Scientist: What surface of the target does this antibody cover?

Colleague: A mostly helical face of the ribonuclease P protein component from Pseudomonadota. A long helix near the C-terminus presents both charged and hydrophobic side chains, with the end of another helix and its adjoining loop alongside. Every structure and binding outcome here is computed, not measured.

Scientist: Here are the sequences, numbered sequentially along each chain, without an antibody numbering scheme.

Target: MKMNSPGDFTRVFRQGKRTGGGGLTILSVENSVGHPRLGLAIAKKHLKLASQRNRVKRIIRESFRQHQSALSNIDIVVLSRPDISQRDSSQLWAALERHWLTVVAQWQTS

Starting Fv: VH: EVKLQQSGAELVKPGASVKLSCTASGFSISEFIMHWVKQRPGQGLEWIGRIFPDDLETKYDPKFQGKATITVDMYSNIAYLRLTSLTSEDTAVYYCGRFRLSGSGTLWGAGTTVTVSS VL: DIELTQSPSSVPVTLGESVSISCRSSTSLSLSNGSSLLYWFLQRPGQSPQLLIYYASKLASGVSDRFSGSGSGTDFTLRISRVEAGDFGVYYCLQYGPNSTTFGSGTKLEIK

Structure prediction before any mutation:
């Protein structure tokens, strides 16, 4: 599921919990829609070629798809960091796995 | 072919150290959080710790703090477990593994037997 | 910190019967959506463990639907229908979290 409205992005940016590293920043906030939603902000200033940005977006979307059951009721925005150009696909997969563990812990009930 | 190949059996004396290896084939260890697990003869599985390949940070079960050190060589595609100050309690099979939160791509090595005897 | 206690520690079973195995956590494993980071593995004699169930109830790829998982919070169950010869071994539950991973005490499934 993807986020489609500017208001949804604004809410995540204003209220979201943050985890950063591995070329990515992830913001997350609880939602009321009953399923996880994903927004992407992969900046041209960090990755000049559209093919580079599309590769990164595909990796993020597939990782999100694999983890949706653990990310329920959470809106997520994934942003590129300046050092993303130095990361290959394997490194991005590992960074995403670490970030999902952090996001889950940030929203885990006890 | 995706596999984790673990180093051969070790017979060591009390007080010594040992370094076990776990070589990945068919994937890059930089894609996964790598884990180590201990199983003493006739006993259950004990989680030792894991290493995060994106920043090489490790986390250990408190029982293994100071006993175990996990490292990786990204170039050679090998994860390592170093055990120090060995005692008879360290006699066990040691497994390496990769996991994801989603369960996807879970894979274990066949284990390395370490025997500590005087 | 998190302890997983399995019961029974051993259970003799006749081929073709069904059996249930329990795992109790000292702390709730629930996520905000009710899902739980609880996994089930089978270790056959002389082998490394095999993943059966993830997220408490989801069947791993290639695993027979004779296996099913249920439960939430602190109490979890693995059910095995129509036990086959390949099902004998030791079953472990596991919690997988950002700060730690913990195995349960184990349940041995034996031929009666």

The first round pairs heavy-chain R100G in CDR-H3 with light-chain L29H in CDR-L1. What happens?

Colleague: It ranks about level, so the starting design remains the current lead. Heavy-chain Arg100 hydrogen-bonds to target Gln66 and lies against Trp93 and Glu97, whereas glycine only grazes Glu97. Light-chain His29 turns a faint contact with target Gln108 into a backbone hydrogen bond, though light-chain Asn33 loses its bond to target Ser69. These changes may offset one another.

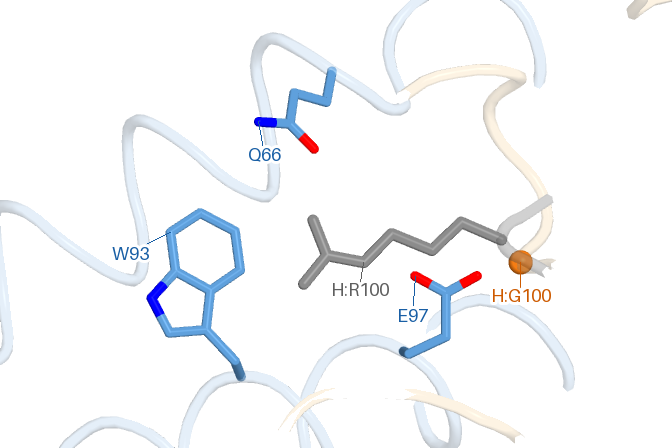
Heavy-chain R100G near target Gln66, Trp93 and Glu97, with the old side chain gray, the new one orange and target residues blue. In every panel, a dashed line is a polar contact in that particular model; the text follows the consensus of the predictions, so the two can differ.

Scientist: What about heavy-chain R100Y with light-chain S30A?

Colleague: Predicted binding is essentially unchanged, and neither is kept. Tyrosine preserves the hydrogen bond to target Gln66 and contact with Glu97, trading Trp93 for His67. Light-chain position 30 bonds to target Thr109 through its backbone, which alanine can also do.

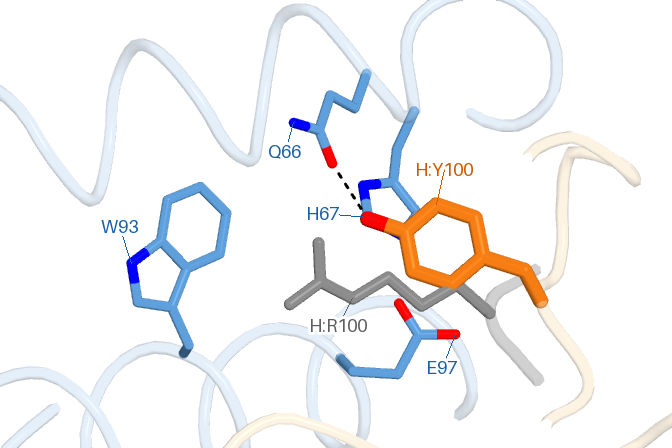
Heavy-chain R100Y with target Gln66, His67, Trp93 and Glu97.

Scientist: How do heavy-chain S30A in CDR-H1 and D55N in CDR-H2 fare?

Colleague: They give a predicted gain, making this the current lead. Alanine, like serine, only skims target Ser90 and Ala94. Asparagine replaces a salt bridge to target Arg98 with simple contact, and heavy-chain Asp54 takes over from Pro53 against target Ala94. These contacts don't readily explain the gain, and neither substitution can be credited alone.

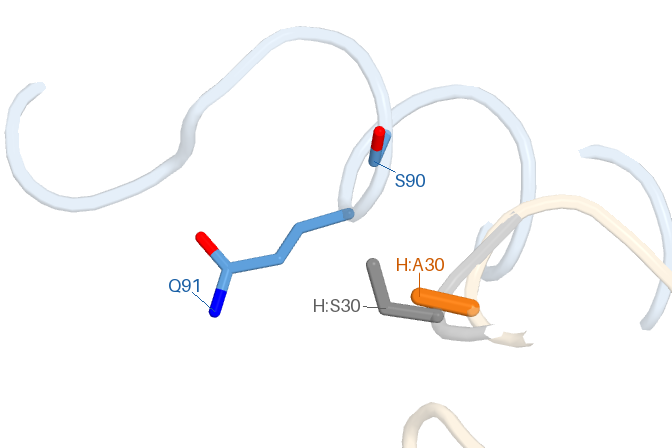
Heavy-chain S30A beside target Ser90 and Gln91.

Scientist: And heavy-chain D54L in CDR-H2 with light-chain L31R in CDR-L1?

Colleague: That is a large predicted loss, so both are dropped. Heavy-chain Asp54 forms a salt bridge with target Arg98, and light-chain Leu31 rests against target Ala70 and Val104. The variant cannot be placed reliably, so its contacts are unknown. Removing a charge pair and putting a charge on a hydrophobic patch could each hurt.

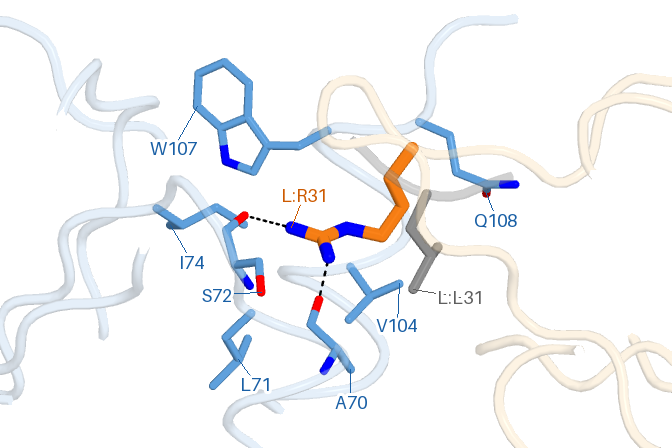
Light-chain L31R among target residues including Ala70, Val104, Trp107 and Gln108.

Scientist: What does light-chain Y55R do in CDR-L2?

Colleague: It is predicted to bind far better and becomes the current lead. Arginine keeps tyrosine's contact with target Ser69 and Ala70 and adds a hydrogen bond to Ser69. Elsewhere, heavy-chain Arg100 exchanges its packing for a salt bridge to target Glu97, while heavy-chain Leu101 gains target Val104 but loses its backbone bond to Glu97. The benefit could be local or come from this wider resettling.

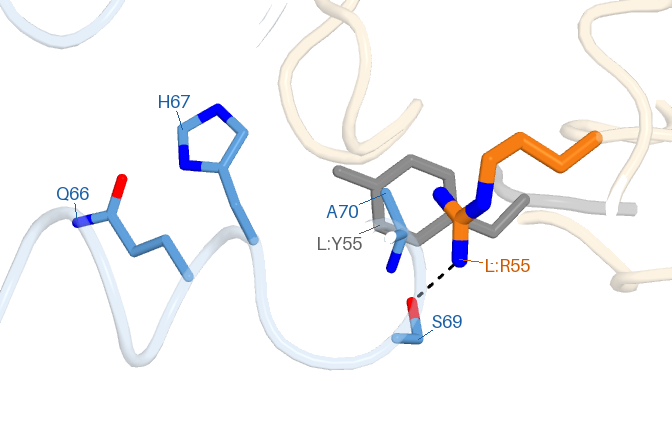
Light-chain Y55R with target Gln66, His67, Ser69 and Ala70.

Scientist: What comes of heavy-chain N55D, restoring the aspartate, with light-chain P98L in CDR-L3?

Colleague: The pair ranks higher and is carried forward. Light-chain Leu98 keeps proline's contacts with target Leu101 and Ala105 and extends to Thr102, while heavy-chain Ser102 now meets target His67. Heavy-chain position 55 only brushes target Arg98 before and after. Fuller hydrophobic coverage of the helix is a plausible cause, though the leucine isn't tested alone.

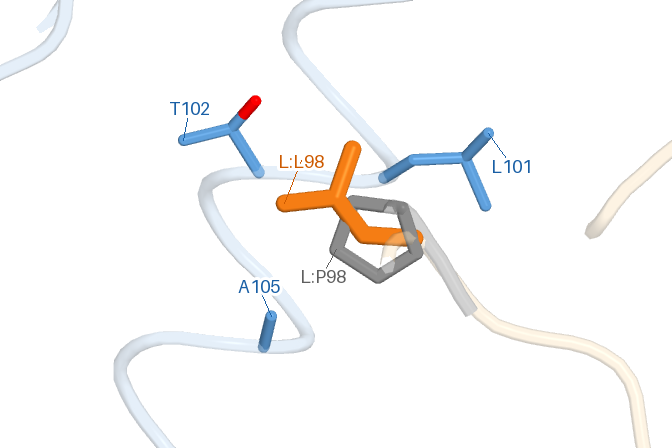
Light-chain P98L beside target Leu101, Thr102 and Ala105.

Scientist: How about heavy-chain L101V and S102D, both in CDR-H3?

Colleague: By the model, that design is far less likely to bind, and the current lead stands. Heavy-chain Leu101 nestles among target His67, Ala70, Trp100, Leu101 and Val104, but valine reaches only target Leu101. Aspartate swaps serine's contact with target His67 for a hydrogen bond to Ser69. The shorter valine probably leaves this largely hydrophobic pocket underfilled, although the new charge may contribute.

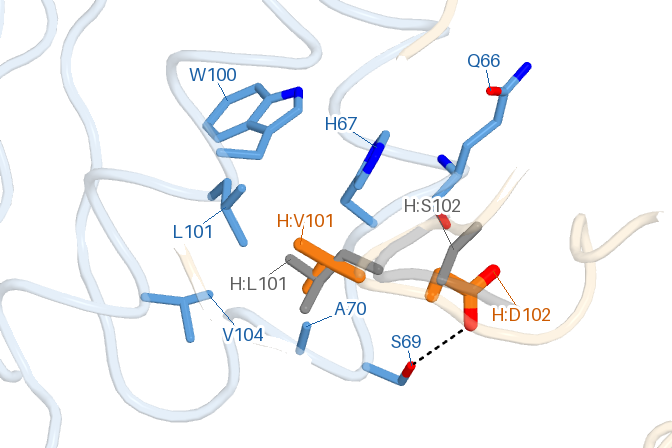
Heavy-chain L101V and S102D with target residues including His67, Ser69, Trp100, Leu101 and Val104.

Scientist: And heavy-chain L101M with S104I, in the same loop?

Colleague: They rank far lower and are set aside. Methionine retains most of leucine's partners, missing target Leu101, and adds a backbone bond to Glu97. Isoleucine meets target Gln66, where serine has no stable contact. Meanwhile, heavy-chain Arg100 loses its salt bridge to target Glu97, and heavy-chain Glu31 its hydrogen bond to target Ser90. This round alone can't divide the blame.

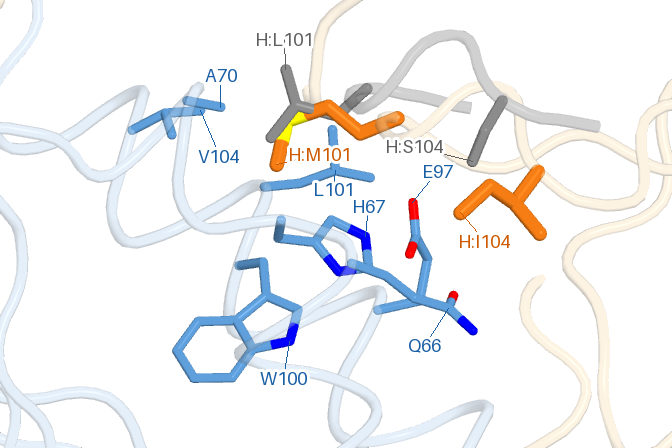
Heavy-chain L101M and S104I with target residues including Gln66, His67, Glu97, Trp100 and Leu101.

Scientist: What is the effect of light-chain G97K in CDR-L3?

Colleague: It is predicted to diminish binding sharply, so glycine stays. Glycine scarcely reaches target Leu101, and lysine gains a hydrogen bond to Gln108. However, neighbouring light-chain Leu98 loses target Thr102 and Ala105, and heavy-chain Asp54 loses its salt bridge to target Arg98. Glycine may permit a loop shape that seats its neighbour against the helix.

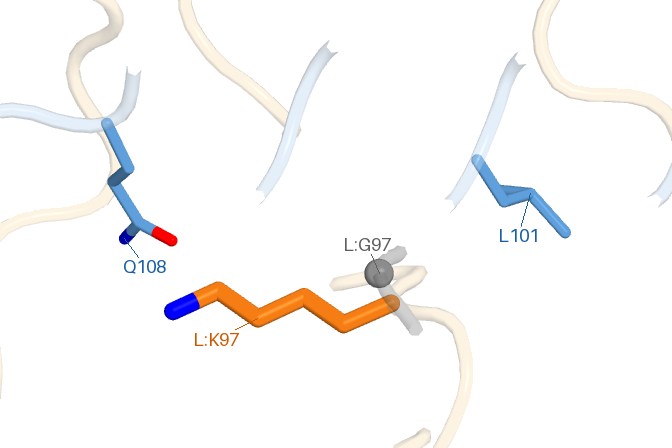
Light-chain G97K near target Leu101 and Gln108.

Scientist: Where do heavy-chain I33Y in CDR-H1 and R100H in CDR-H3 land?

Colleague: They rank far below the current lead and aren't kept. Heavy-chain Ile33 sits against target Glu97, while heavy-chain Arg100 bonds to both Gln66 and Glu97 on the target. No dependable arrangement emerges for the variant. Tyrosine might crowd the helix, and the shorter, mostly neutral histidine might miss arginine's partners, but both ideas are conjecture.

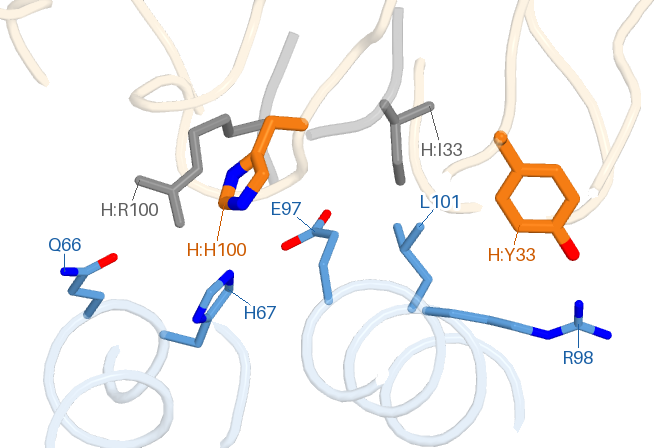
Heavy-chain I33Y and R100H with target Gln66, His67, Glu97, Arg98 and Leu101.

Scientist: What does heavy-chain S104I do by itself?

Colleague: It brings a large predicted loss, so serine is retained. Isoleucine again adds contact with target Gln66, but CDR-L1 rearranges its hold. Despite some new contacts there, light-chain Ser30, Leu31 and Ser32 lose interactions with target Thr109, Val104 and Glu30, respectively. Extra bulk here may shift how the whole antibody sits.

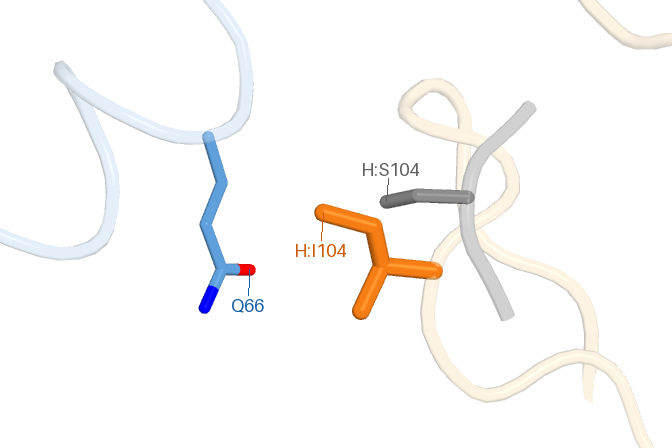
Heavy-chain S104I beside target Gln66.

Scientist: And heavy-chain L101M by itself?

Colleague: It is predicted to bind worse, though less severely than the pair, and leucine stays. Methionine touches the same pocket residues, but heavy-chain Ser102 loses target His67, and light-chain Ser32 loses a hydrogen bond to the backbone of target Trp107. Taken with the valine round, this suggests that the pocket suits leucine's particular length and branching.

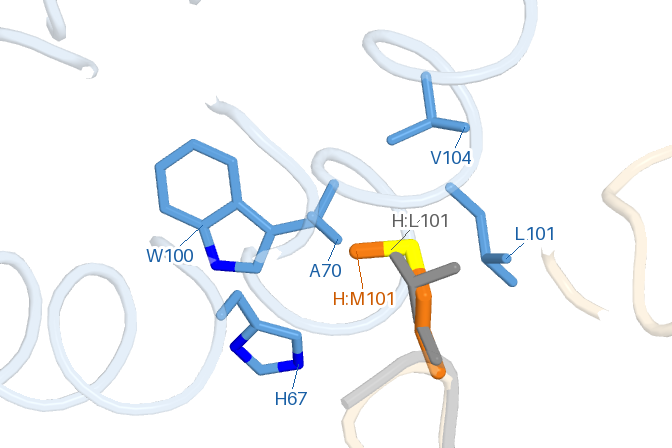
Heavy-chain L101M among target His67, Ala70, Trp100, Leu101 and Val104.

Scientist: How does light-chain Y96M in CDR-L3 compare?

Colleague: It ranks lower, leaving the current lead in place. Tyrosine leans on target Leu101, while methionine finds no consistent partner. A broad, rigid ring probably covers that leucine more reliably than a flexible chain.

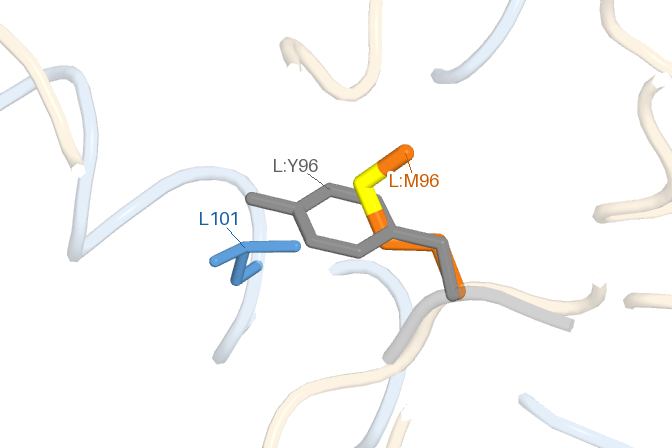
Light-chain Y96M next to target Leu101.

Scientist: What about light-chain R55L in CDR-L2?

Colleague: It is predicted to boost binding and joins the current lead. Leucine keeps contact with target Ser69 and Ala70 without arginine's hydrogen bond, and light-chain Lys58 now also meets target Ser69. So neither that bond nor the charge seems essential. Since arginine outranks tyrosine and leucine outranks arginine, the site may prefer aliphatic packing to an aromatic ring.

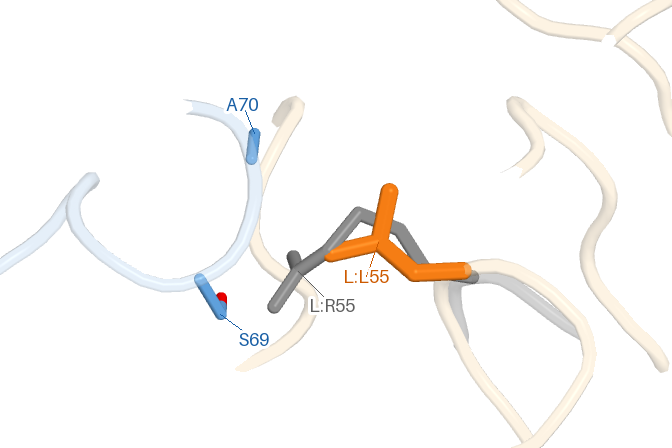
Light-chain R55L beside target Ser69 and Ala70.

Scientist: What happens with heavy-chain A30L and E31Q in CDR-H1?

Colleague: They are predicted to bind far worse, and neither is adopted. Leucine, like alanine, makes only glancing contact with target Ser90 and Ala94. Glutamine stays against target Ser90 and Trp93 but lacks glutamate's hydrogen bond to Ser90, and heavy-chain Phe52 loses target Leu101. A charged carboxylate may be the better acceptor here, though these modest changes don't fully explain so large a loss.

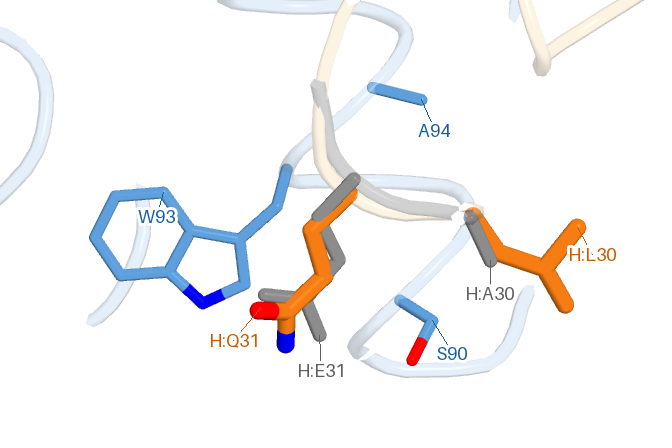
Heavy-chain A30L and E31Q with target Ser90, Trp93 and Ala94.

Scientist: Which design is best overall?

Colleague: The one carrying heavy-chain S30A and light-chain Y55L and P98L, with heavy-chain Asp55 restored. It ranks far higher than the start, and its interface is predicted with confidence.

Final Fv: VH: EVKLQQSGAELVKPGASVKLSCTASGFSIAEFIMHWVKQRPGQGLEWIGRIFPDDLETKYDPKFQGKATITVDMYSNIAYLRLTSLTSEDTAVYYCGRFRLSGSGTLWGAGTTVTVSS VL: DIELTQSPSSVPVTLGESVSISCRSSTSLSLSNGSSLLYWFLQRPGQSPQLLIYLASKLASGVSDRFSGSGSGTDFTLRISRVEAGDFGVYYCLQYGLNSTTFGSGTKLEIK

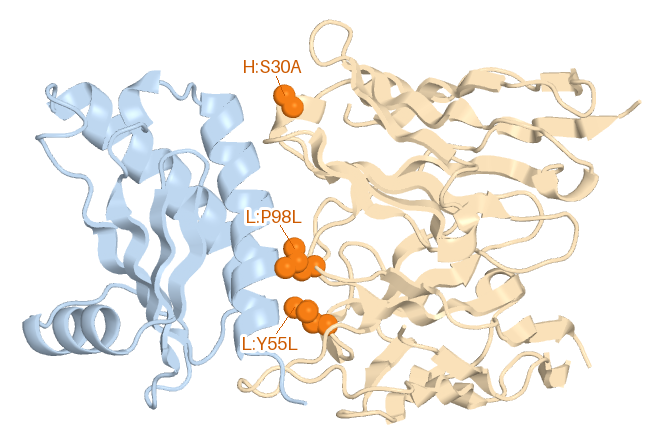
The whole final complex, with the target pale blue, the antibody pale orange and side chains that differ from the start as orange spheres.

Scientist: So what does this target want from a binder?

Colleague: The predictions favor a closely fitted hydrophobic centre. That means leucine at heavy-chain 101, among target His67, Ala70, Trp100 and Val104, and tyrosine at light-chain 96 over target Leu101. Leucine is also preferred at light-chain 55, against target Ser69 and Ala70, and probably at light-chain 98, along the long helix.

Around that centre, the favored design has polar partners. Heavy-chain Asp54, Asp55 and Glu57 pair with target Arg98, heavy-chain Glu31 bonds to target Ser90, and the CDR-L1 backbone bonds to target Trp107 and Thr109. Heavy-chain Arg100 links target Gln66 and Glu97, although early paired rounds tolerate glycine or tyrosine there.

The predictions argue against methionine at heavy-chain 101 or light-chain 96, and for keeping heavy-chain Ser104 and light-chain Gly97 small. At both of those small positions, the larger side chain gains a contact of its own while the interface loses others and predicted binding falls steeply.